# Designing a minibinder against a Streptomyces UPF0145 protein

Our target is the Streptomyces UPF0145 protein SAMN05444716_10488.

Target sequence: MDIEDFGGGPSAEAEVLVVTTDDVPGRRVARVVGEVFGLTVRSRNLGSQIGSGIKSMFGGELRGLSKTLAETRAQAVERLIEQARARGANAVLAMRYEVSTADFGTEVCAYGTAVVLVDADS

Starting minibinder: MDPQEIFELYRAIRRVIDSSMDPEEKKRELRRLIRIGEANVDDAASPENLKASIEIAREYLASL

A model of the two together, with the target as the first chain:
């Protein structure tokens, strides 16, 4: 018996598809759940802003500029997915990023429309 | 605080930050929005997003 066969765990089969398009071929929107978002902020003062859980300069926000931005966007999407899943959605359509830069650092907002998709032929 | 209210709080914070409001007005508005956010952390449907919104407001407030 596979351990992953613990039947109906909240996240076991709750894959959330995220796309930037308004639809997914072969699927239809059975229900619109609503707007969801995920928000992440990265401080410009990496070592001196130790509000992280790591206490050292090696928090998940201390890296090269391009790699750190990719990680920040991934975390924003993860938070968007968790919100969508918690509200019973299995997909987010029309996902967009907004990136804001301020003196204190960079923030990323991922947002979109959470929906329940079903197979168009089922 | 439901997810839509959290998003509206974030947008309000961004509106203050992006405004031409003078620094003392920005401080006042950011403190008000932070207070609203902090009052709702324990009941938030999306606590991480609410905490991130508050953090953004606090970082900007500290920079003023």
């Amino acid at each position: 018996m596979d351990i992953e066969d613990f039947g109906g765990g909240p996240s076991a089969e709750a894959e959330v598809l995220v796309v930037t398009t308004d639809d997914v071929p072969g699927r239809r929107v059975a229900r619109v759940v609503g707007e969801v978002f995920g928000l992440t902020v990265r401080s410009r003062n990496l070592g001196s802003q130790i509000g992280s859980g790591i206490k050292s300069m090696f928090g998940g926000e201390l890296r090269g500029l391009s790699k750190t931005l990719a990680e920040t966007r991934a975390q924003a999407v993860e938070r968007l997915i968790e919100q969508a899943r918690a509200r019973g959605a299995n997909a987010v359509l029309a996902m967009r990023y907004e990136v804001s830069t301020a003196d204190f650092g960079t923030e990323v907002c991922a947002y979109g429309t959470a929906v329940v998709l079903v197979d168009a032929d089922s | 605080m439901d997810p839509q209210e959290i998003f509206e709080l974030y947008r309000a914070i961004r509106r203050v930050i992006d405004s031409s409001m003078d620094p003392e007005e920005k401080k006042r508005e950011l403190r008000r929005l932070i207070r609203i956010g902090e009052a709702n952390v324990d009941d938030a449907a999306s606590p991480e997003n609410l905490k991130a919104s508050i953090e953004i407001a606090r970082e900007y407030l500290a920079s003023l």

Every structure and binding effect here is a computed prediction, plausible perhaps, but never measured.

## Trial 1: p.Ile6Met + p.Glu48Arg

This pair of binder mutations is predicted to be neutral. In helix 1, methionine takes over isoleucine's contact with target Phe37. In helix 3, residue 48 gives up its salt bridge to target Arg79, now a like-charged neighbour, and pairs with target Glu82 instead, which may compensate. The starting design remains our parent, the best so far.

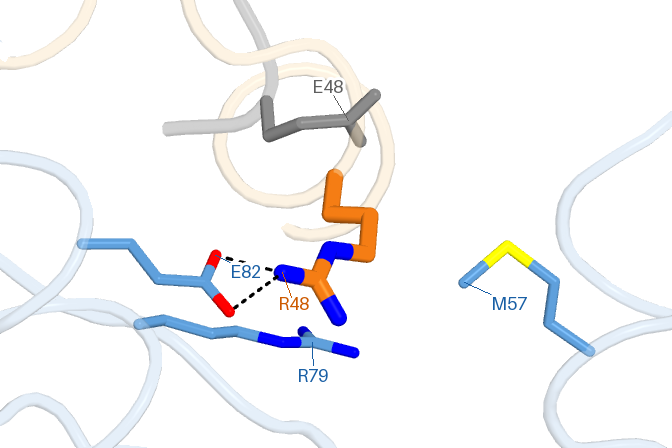
Here is p.Glu48Arg with target Arg79 and Glu82; in close-ups the old side chain is gray, the new one orange and the target blue. Dashes in these pictures mark polar contacts in a single prediction; the text goes by what most predictions agree on, which may be fewer bonds.

## Trial 2: p.Arg14Tyr

Predicted affinity falls sharply. The parent's Arg14, in helix 1, forms a salt bridge with Glu107 on a target strand, which uncharged tyrosine cannot do. The mutant cannot be placed reliably, so that explanation is an inference.

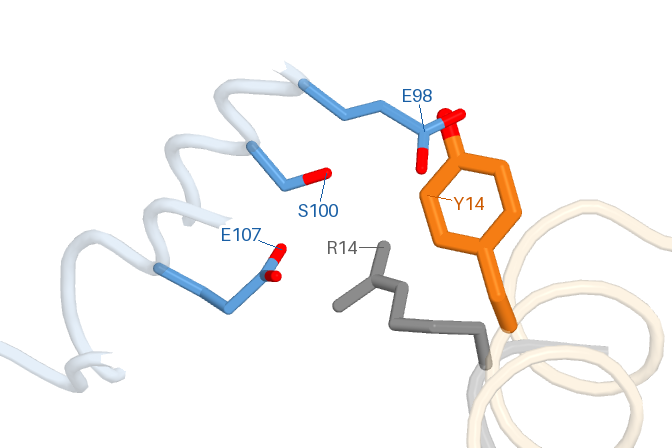
We see p.Arg14Tyr with target Glu98, Ser100 and Glu107.

## Trial 3: p.Asn49His

This mutant is a poorer predicted binder. Asn49, in helix 3, rests against target Phe37 and hydrogen-bonds to the backbone of target Phe37 and Leu39. A histidine ring probably cannot match the small amide's geometry, though the mutant's position is too uncertain to tell.

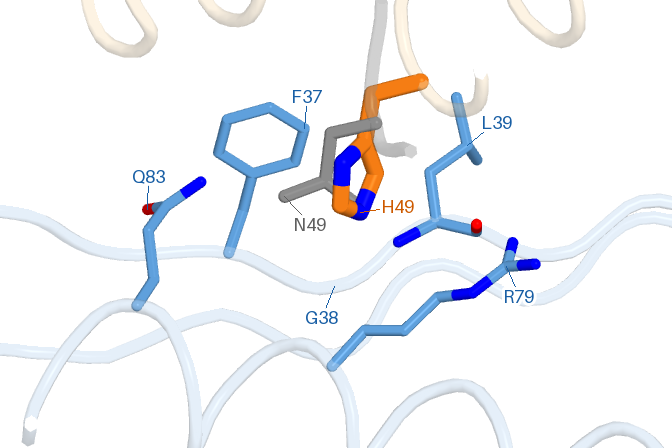
This is p.Asn49His with target Phe37, Gly38 and Leu39.

## Trial 4: p.Glu59Leu

This mutation is predicted to be advantageous. Both side chains reach from helix 3 to Phe104, on a target loop. The partner is the same, but hydrophobic leucine presumably suits an aromatic ring better than a carboxylate does. We carry Leu59 forward.

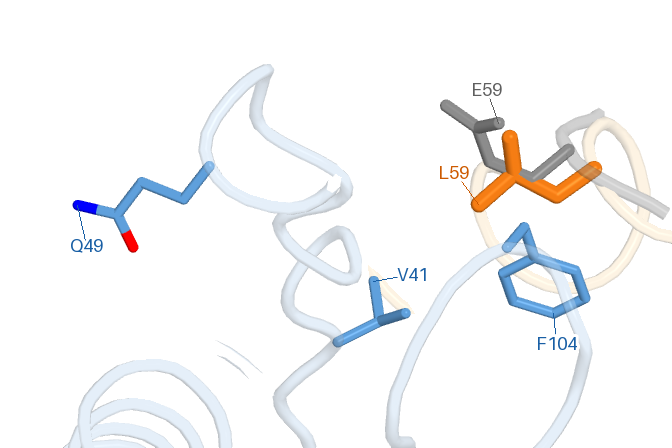
Here is p.Glu59Leu with target Val41 and Phe104.

## Trial 5: p.Leu59Ala

Alanine underperforms the new parent in silico. It still touches target Phe104, but a methyl group likely covers too little of the ring. Leucine stays.

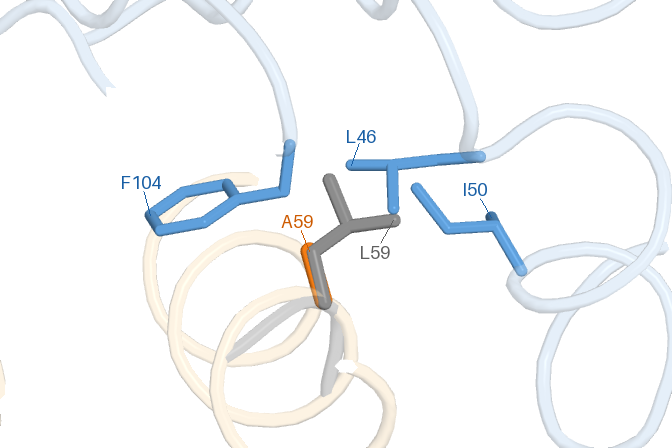
We see p.Leu59Ala with target Phe104, the old binder overlaid on the new pose.

## Trial 6: p.Arg14Tyr

On the Leu59 parent, this mutation is predicted to be severely damaging. Again the arginine that pairs with target Glu107 is gone, and no dependable arrangement emerges. Leu59 apparently cannot make up for that.

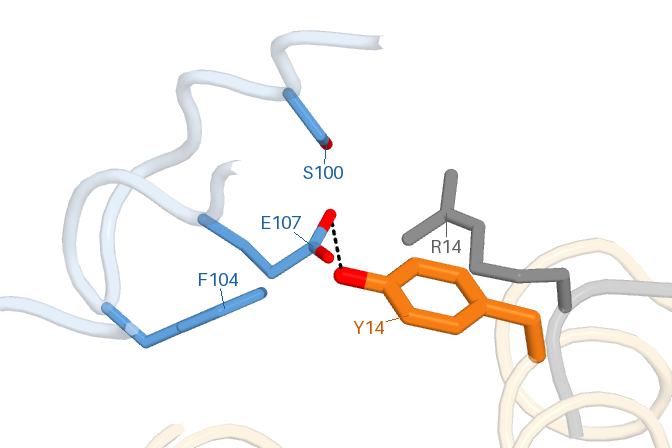
This is p.Arg14Tyr with target Ser100, Phe104 and Glu107.

## Trial 7: p.Arg14Met

Predicted affinity falls. Methionine is long and flexible like arginine, but it forms no salt bridge and only grazes target Glu107. A new contact between binder Leu59 and target Ser43 does not rescue it. Charge probably matters here, while tyrosine's heavier penalty suggests shape does too.

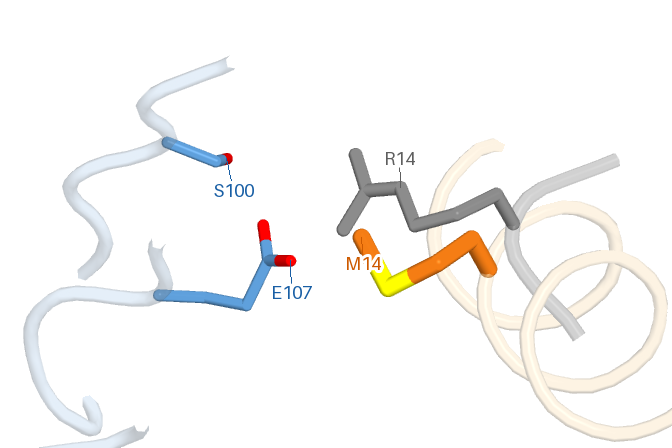
Here is p.Arg14Met with target Ser100 and Glu107.

## Trial 8: p.Ile6Pro + p.Glu55Lys

Together, these are predicted to be deleterious. Pro6 still meets target Phe37, and Lys55, in helix 3, keeps the contact with target Val41 while adding a hydrogen bond to its backbone. However, binder Pro3 loses target Gln83. The new proline may distort helix 1, but we cannot separate the two effects.

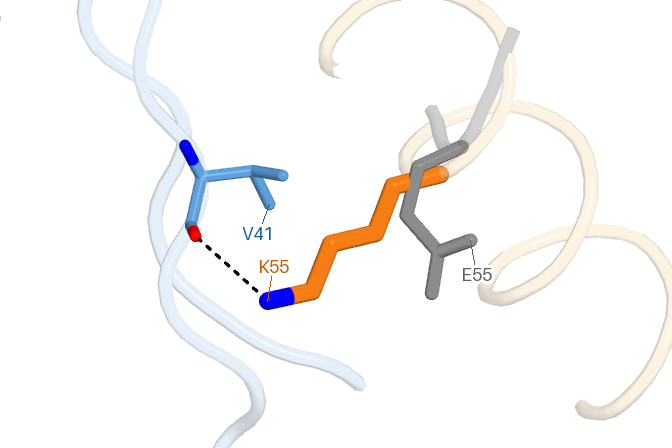
We see p.Glu55Lys with target Val41.

## Trial 9: p.Phe7Ile

This change is predicted to be tolerated, with no clear gain. Phe7, in helix 1, spans target Glu35, Phe37, Cys109 and Tyr111. Isoleucine lets go of Cys109 and Tyr111 but picks up target Val36, while binder Tyr10 gains target Phe37. The exchanges may balance, and we keep phenylalanine.

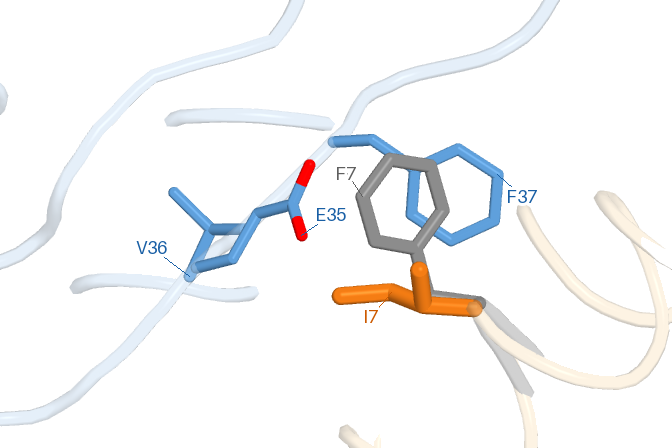
This is p.Phe7Ile with target Glu35, Val36 and Phe37, the old binder overlaid on the new pose.

## Trial 10: p.Ile56His

Histidine gives a poorer predicted binder. Like isoleucine, it reaches from helix 3 to target Val41 and Glu107, and it adds a contact with target Phe104 and a hydrogen bond to Glu107. But notice binder Tyr10, whose hydrogen bond moves from target Glu107 to Glu98. The larger, polar ring may be disrupting a better arrangement.

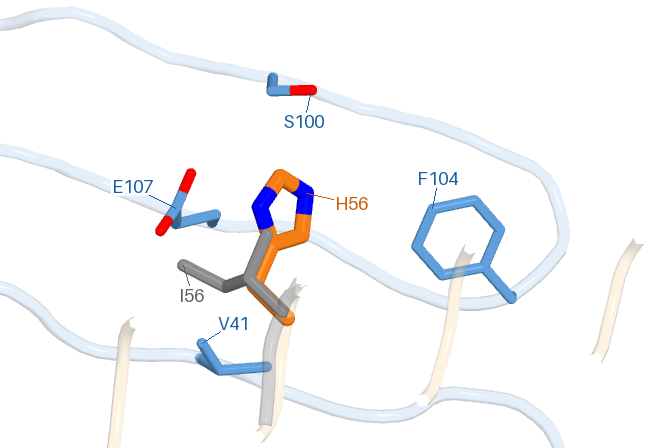
Here is p.Ile56His with target Val41, Phe104 and Glu107, the old binder overlaid on the new pose.

## Trial 11: p.Tyr10Phe

This mutant underperforms in silico. The ring, on helix 1, still lies against target Leu39 and Cys109, but both the hydrogen bond and the packing with target Glu107 disappear. Since we have removed only a hydroxyl, that link very likely matters.

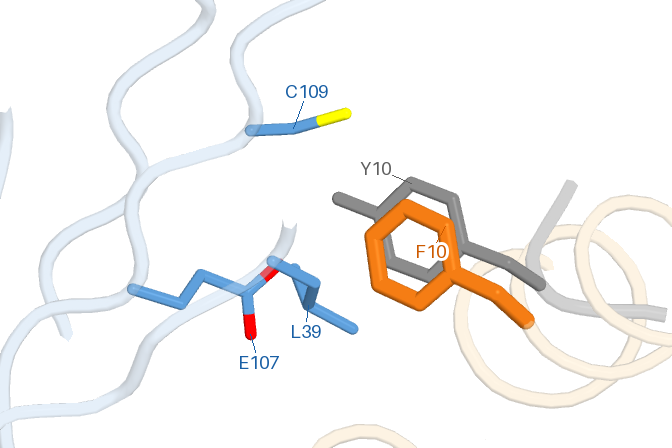
We see p.Tyr10Phe with target Leu39, Glu107 and Cys109.

## Trial 12: p.Leu59Val

Predicted affinity drops. Valine still touches target Phe104, so the contacts alone do not explain it. As with alanine, a shorter side chain may cover the ring less well.

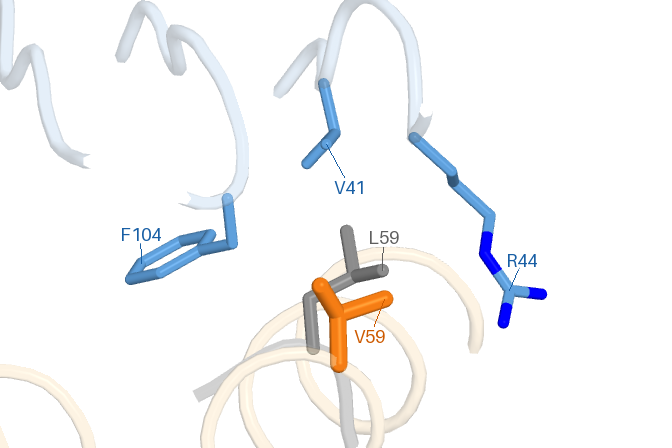
This is p.Leu59Val with target Val41, Arg44 and Phe104.

## Trial 13: p.Ile56Val

Valine outperforms the parent in silico. It keeps the contacts with target Val41 and Glu107, and binder Leu59 now reaches target Ser43. Perhaps less bulk lets helix 3 settle more comfortably, which would also fit the histidine result. Val56 joins the parent.

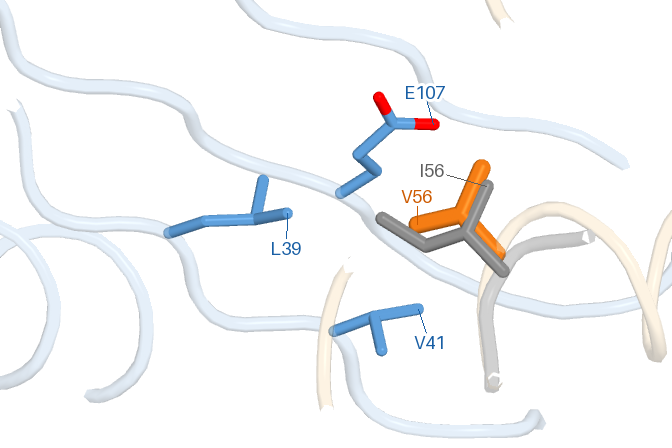
Here is p.Ile56Val with target Leu39, Val41 and Glu107.

## Trial 14: p.Gln4Glu

Predicted affinity is essentially unchanged. Gln4, early in helix 1, only brushes target Glu35, whereas glutamate forms a salt bridge with Arg87 on a target helix. Binder Tyr10 also gains target Phe37. These additions bring no clear benefit, so the parent stands.

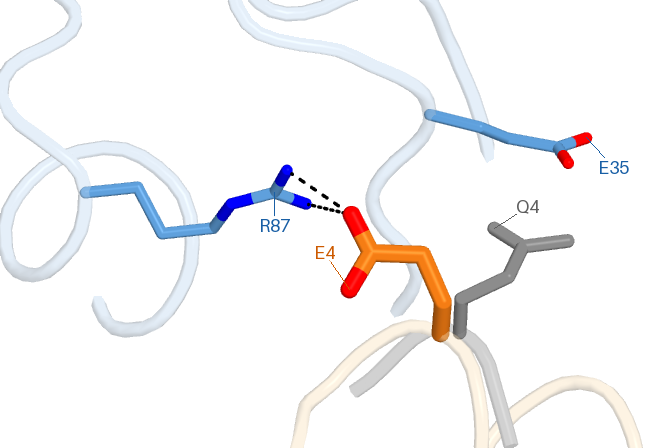
We see p.Gln4Glu with target Glu35 and Arg87.

## Trial 15: p.Asn49Tyr

This mutant is a far poorer predicted binder, and its placement is unreliable. We lose the amide that hydrogen-bonds to the backbone of target Phe37 and Leu39. Tyrosine is bulkier than histidine and fares worse, which suggests a tight space.

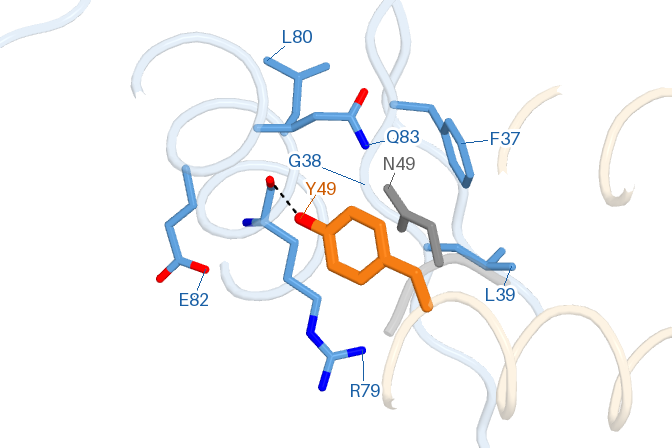
This is p.Asn49Tyr with target Phe37, Leu39, Arg79 and Gln83.

## Trial 16: p.Ser63Thr

The effect is predicted to be neutral. At the end of helix 3, either residue merely skims target Phe104. Binder Leu59 loses target Ser43 without evident cost, so that contact is a doubtful explanation for Val56's advantage. We keep serine.

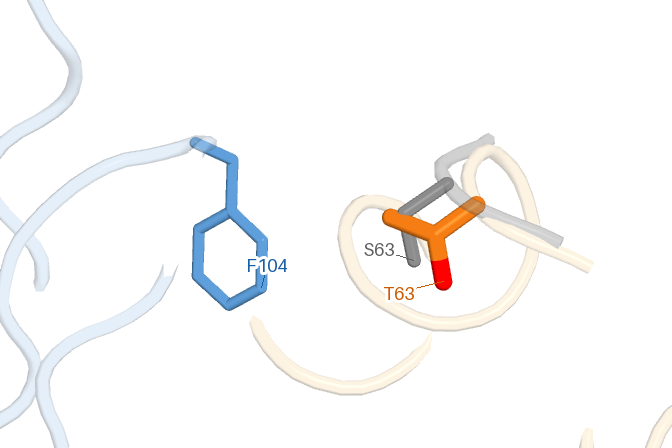
Here is p.Ser63Thr with target Phe104.

## Trial 17: p.Pro3Gly + p.Gln4Glu

This combination is predicted to be beneficial. The parent's Pro3 lightly touches target Phe37, Gln83 and Arg87. Glycine leaves Arg87, and Glu4 both nestles against it and forms the salt bridge. Binder Tyr10 gains target Phe37, while binder Leu59 loses target Ser43.

Remember that Glu4 alone was neutral on this parent. Glycine may give it the room or flexibility to fit better, though we have not seen glycine alone. We carry both forward.

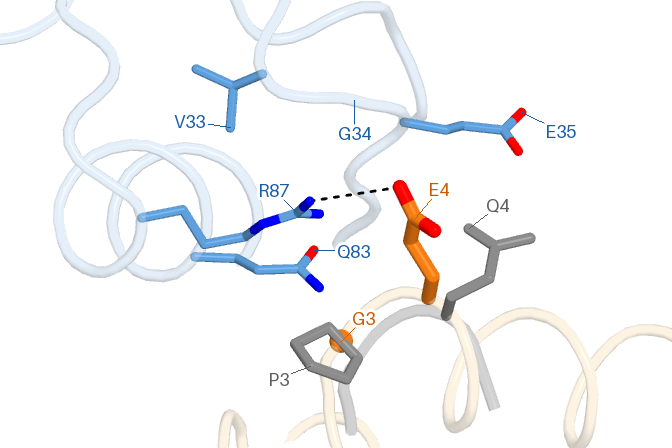
We see p.Pro3Gly + p.Gln4Glu with target Glu35, Gln83 and Arg87.

## Trial 18: p.Ala52Met

This mutation is predicted to be damaging. Alanine, in helix 3, sits against target Leu39, and methionine extends to target Thr40 and Val41 as well. Binder Tyr60 gains target Ala102, but binder Glu55 and Val56 both lose target Val41. The longer side chain seems to wedge its neighbours away.

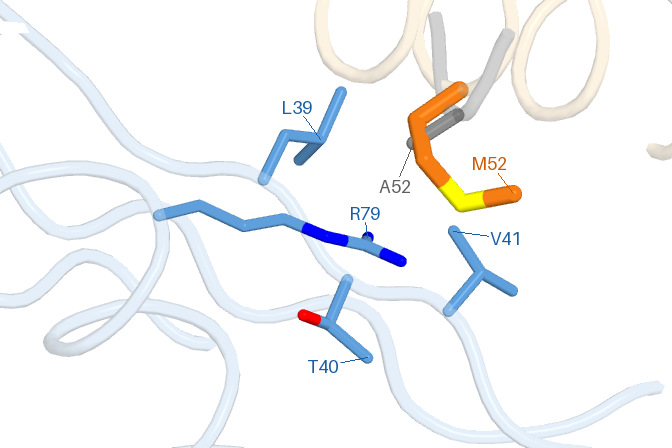
This is p.Ala52Met with target Leu39, Thr40 and Val41.

## Trial 19: p.Asn49Tyr + p.Val56Ser

Predicted affinity falls steeply. We replace both the asparagine that binds the target backbone and the valine that meets target Val41 and Glu107, and no trustworthy pose results. Tyr49 alone was already severely damaging in silico, so we cannot judge serine.

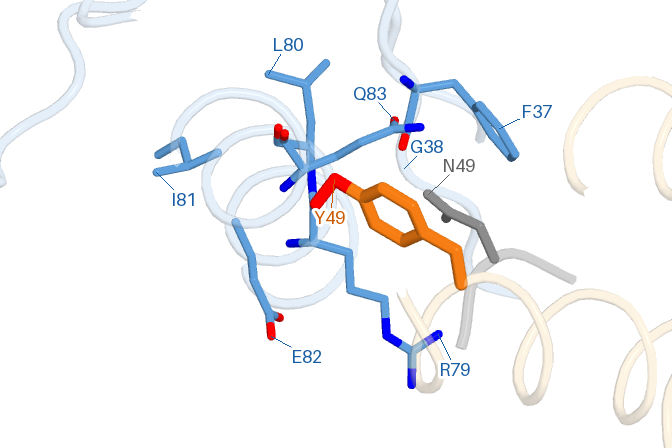
Here is p.Asn49Tyr with target Phe37, Gly38, Arg79 and Gln83.

## The final design

Our best design comes from trial 17 and carries p.Pro3Gly + p.Gln4Glu + p.Ile56Val + p.Glu59Leu. It is a far better predicted binder than the start, with a confidently modelled interface.

Final minibinder: MDGEEIFELYRAIRRVIDSSMDPEEKKRELRRLIRIGEANVDDAASPENLKASIEVARLYLASL

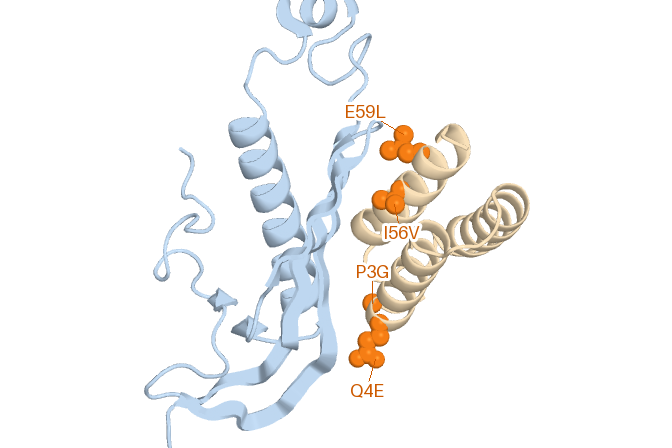
The whole final complex shows the target in pale blue, the binder in pale orange and the changed side chains as orange spheres.

## What this target wants

The predictions favor precise polar contacts with the target's strands. Target Glu107 wants a positive charge from binder Arg14 and a hydroxyl from binder Tyr10. The backbone of target Phe37 and Leu39 wants the small amide of binder Asn49.

Around these, they favor hydrophobic side chains of the proper size: on the binder, Ala52 against target Leu39, Val56 against target Val41, and Leu59 against target Phe104. Near target Phe37, binder position 7 accepts phenylalanine or isoleucine. Binder Glu4 suits target Arg87, with a predicted gain only alongside Gly3. Binder Arg11 and Glu48 retain salt bridges to target Glu35 and Arg79, though neither was varied alone.

In the binder, the predictions argue against rings at 49, uncharged replacements at 14, losing the hydroxyl at 10, added bulk at 52 or 56, and shortening Leu59. An extra contact deserves caution whenever it displaces a neighbour's.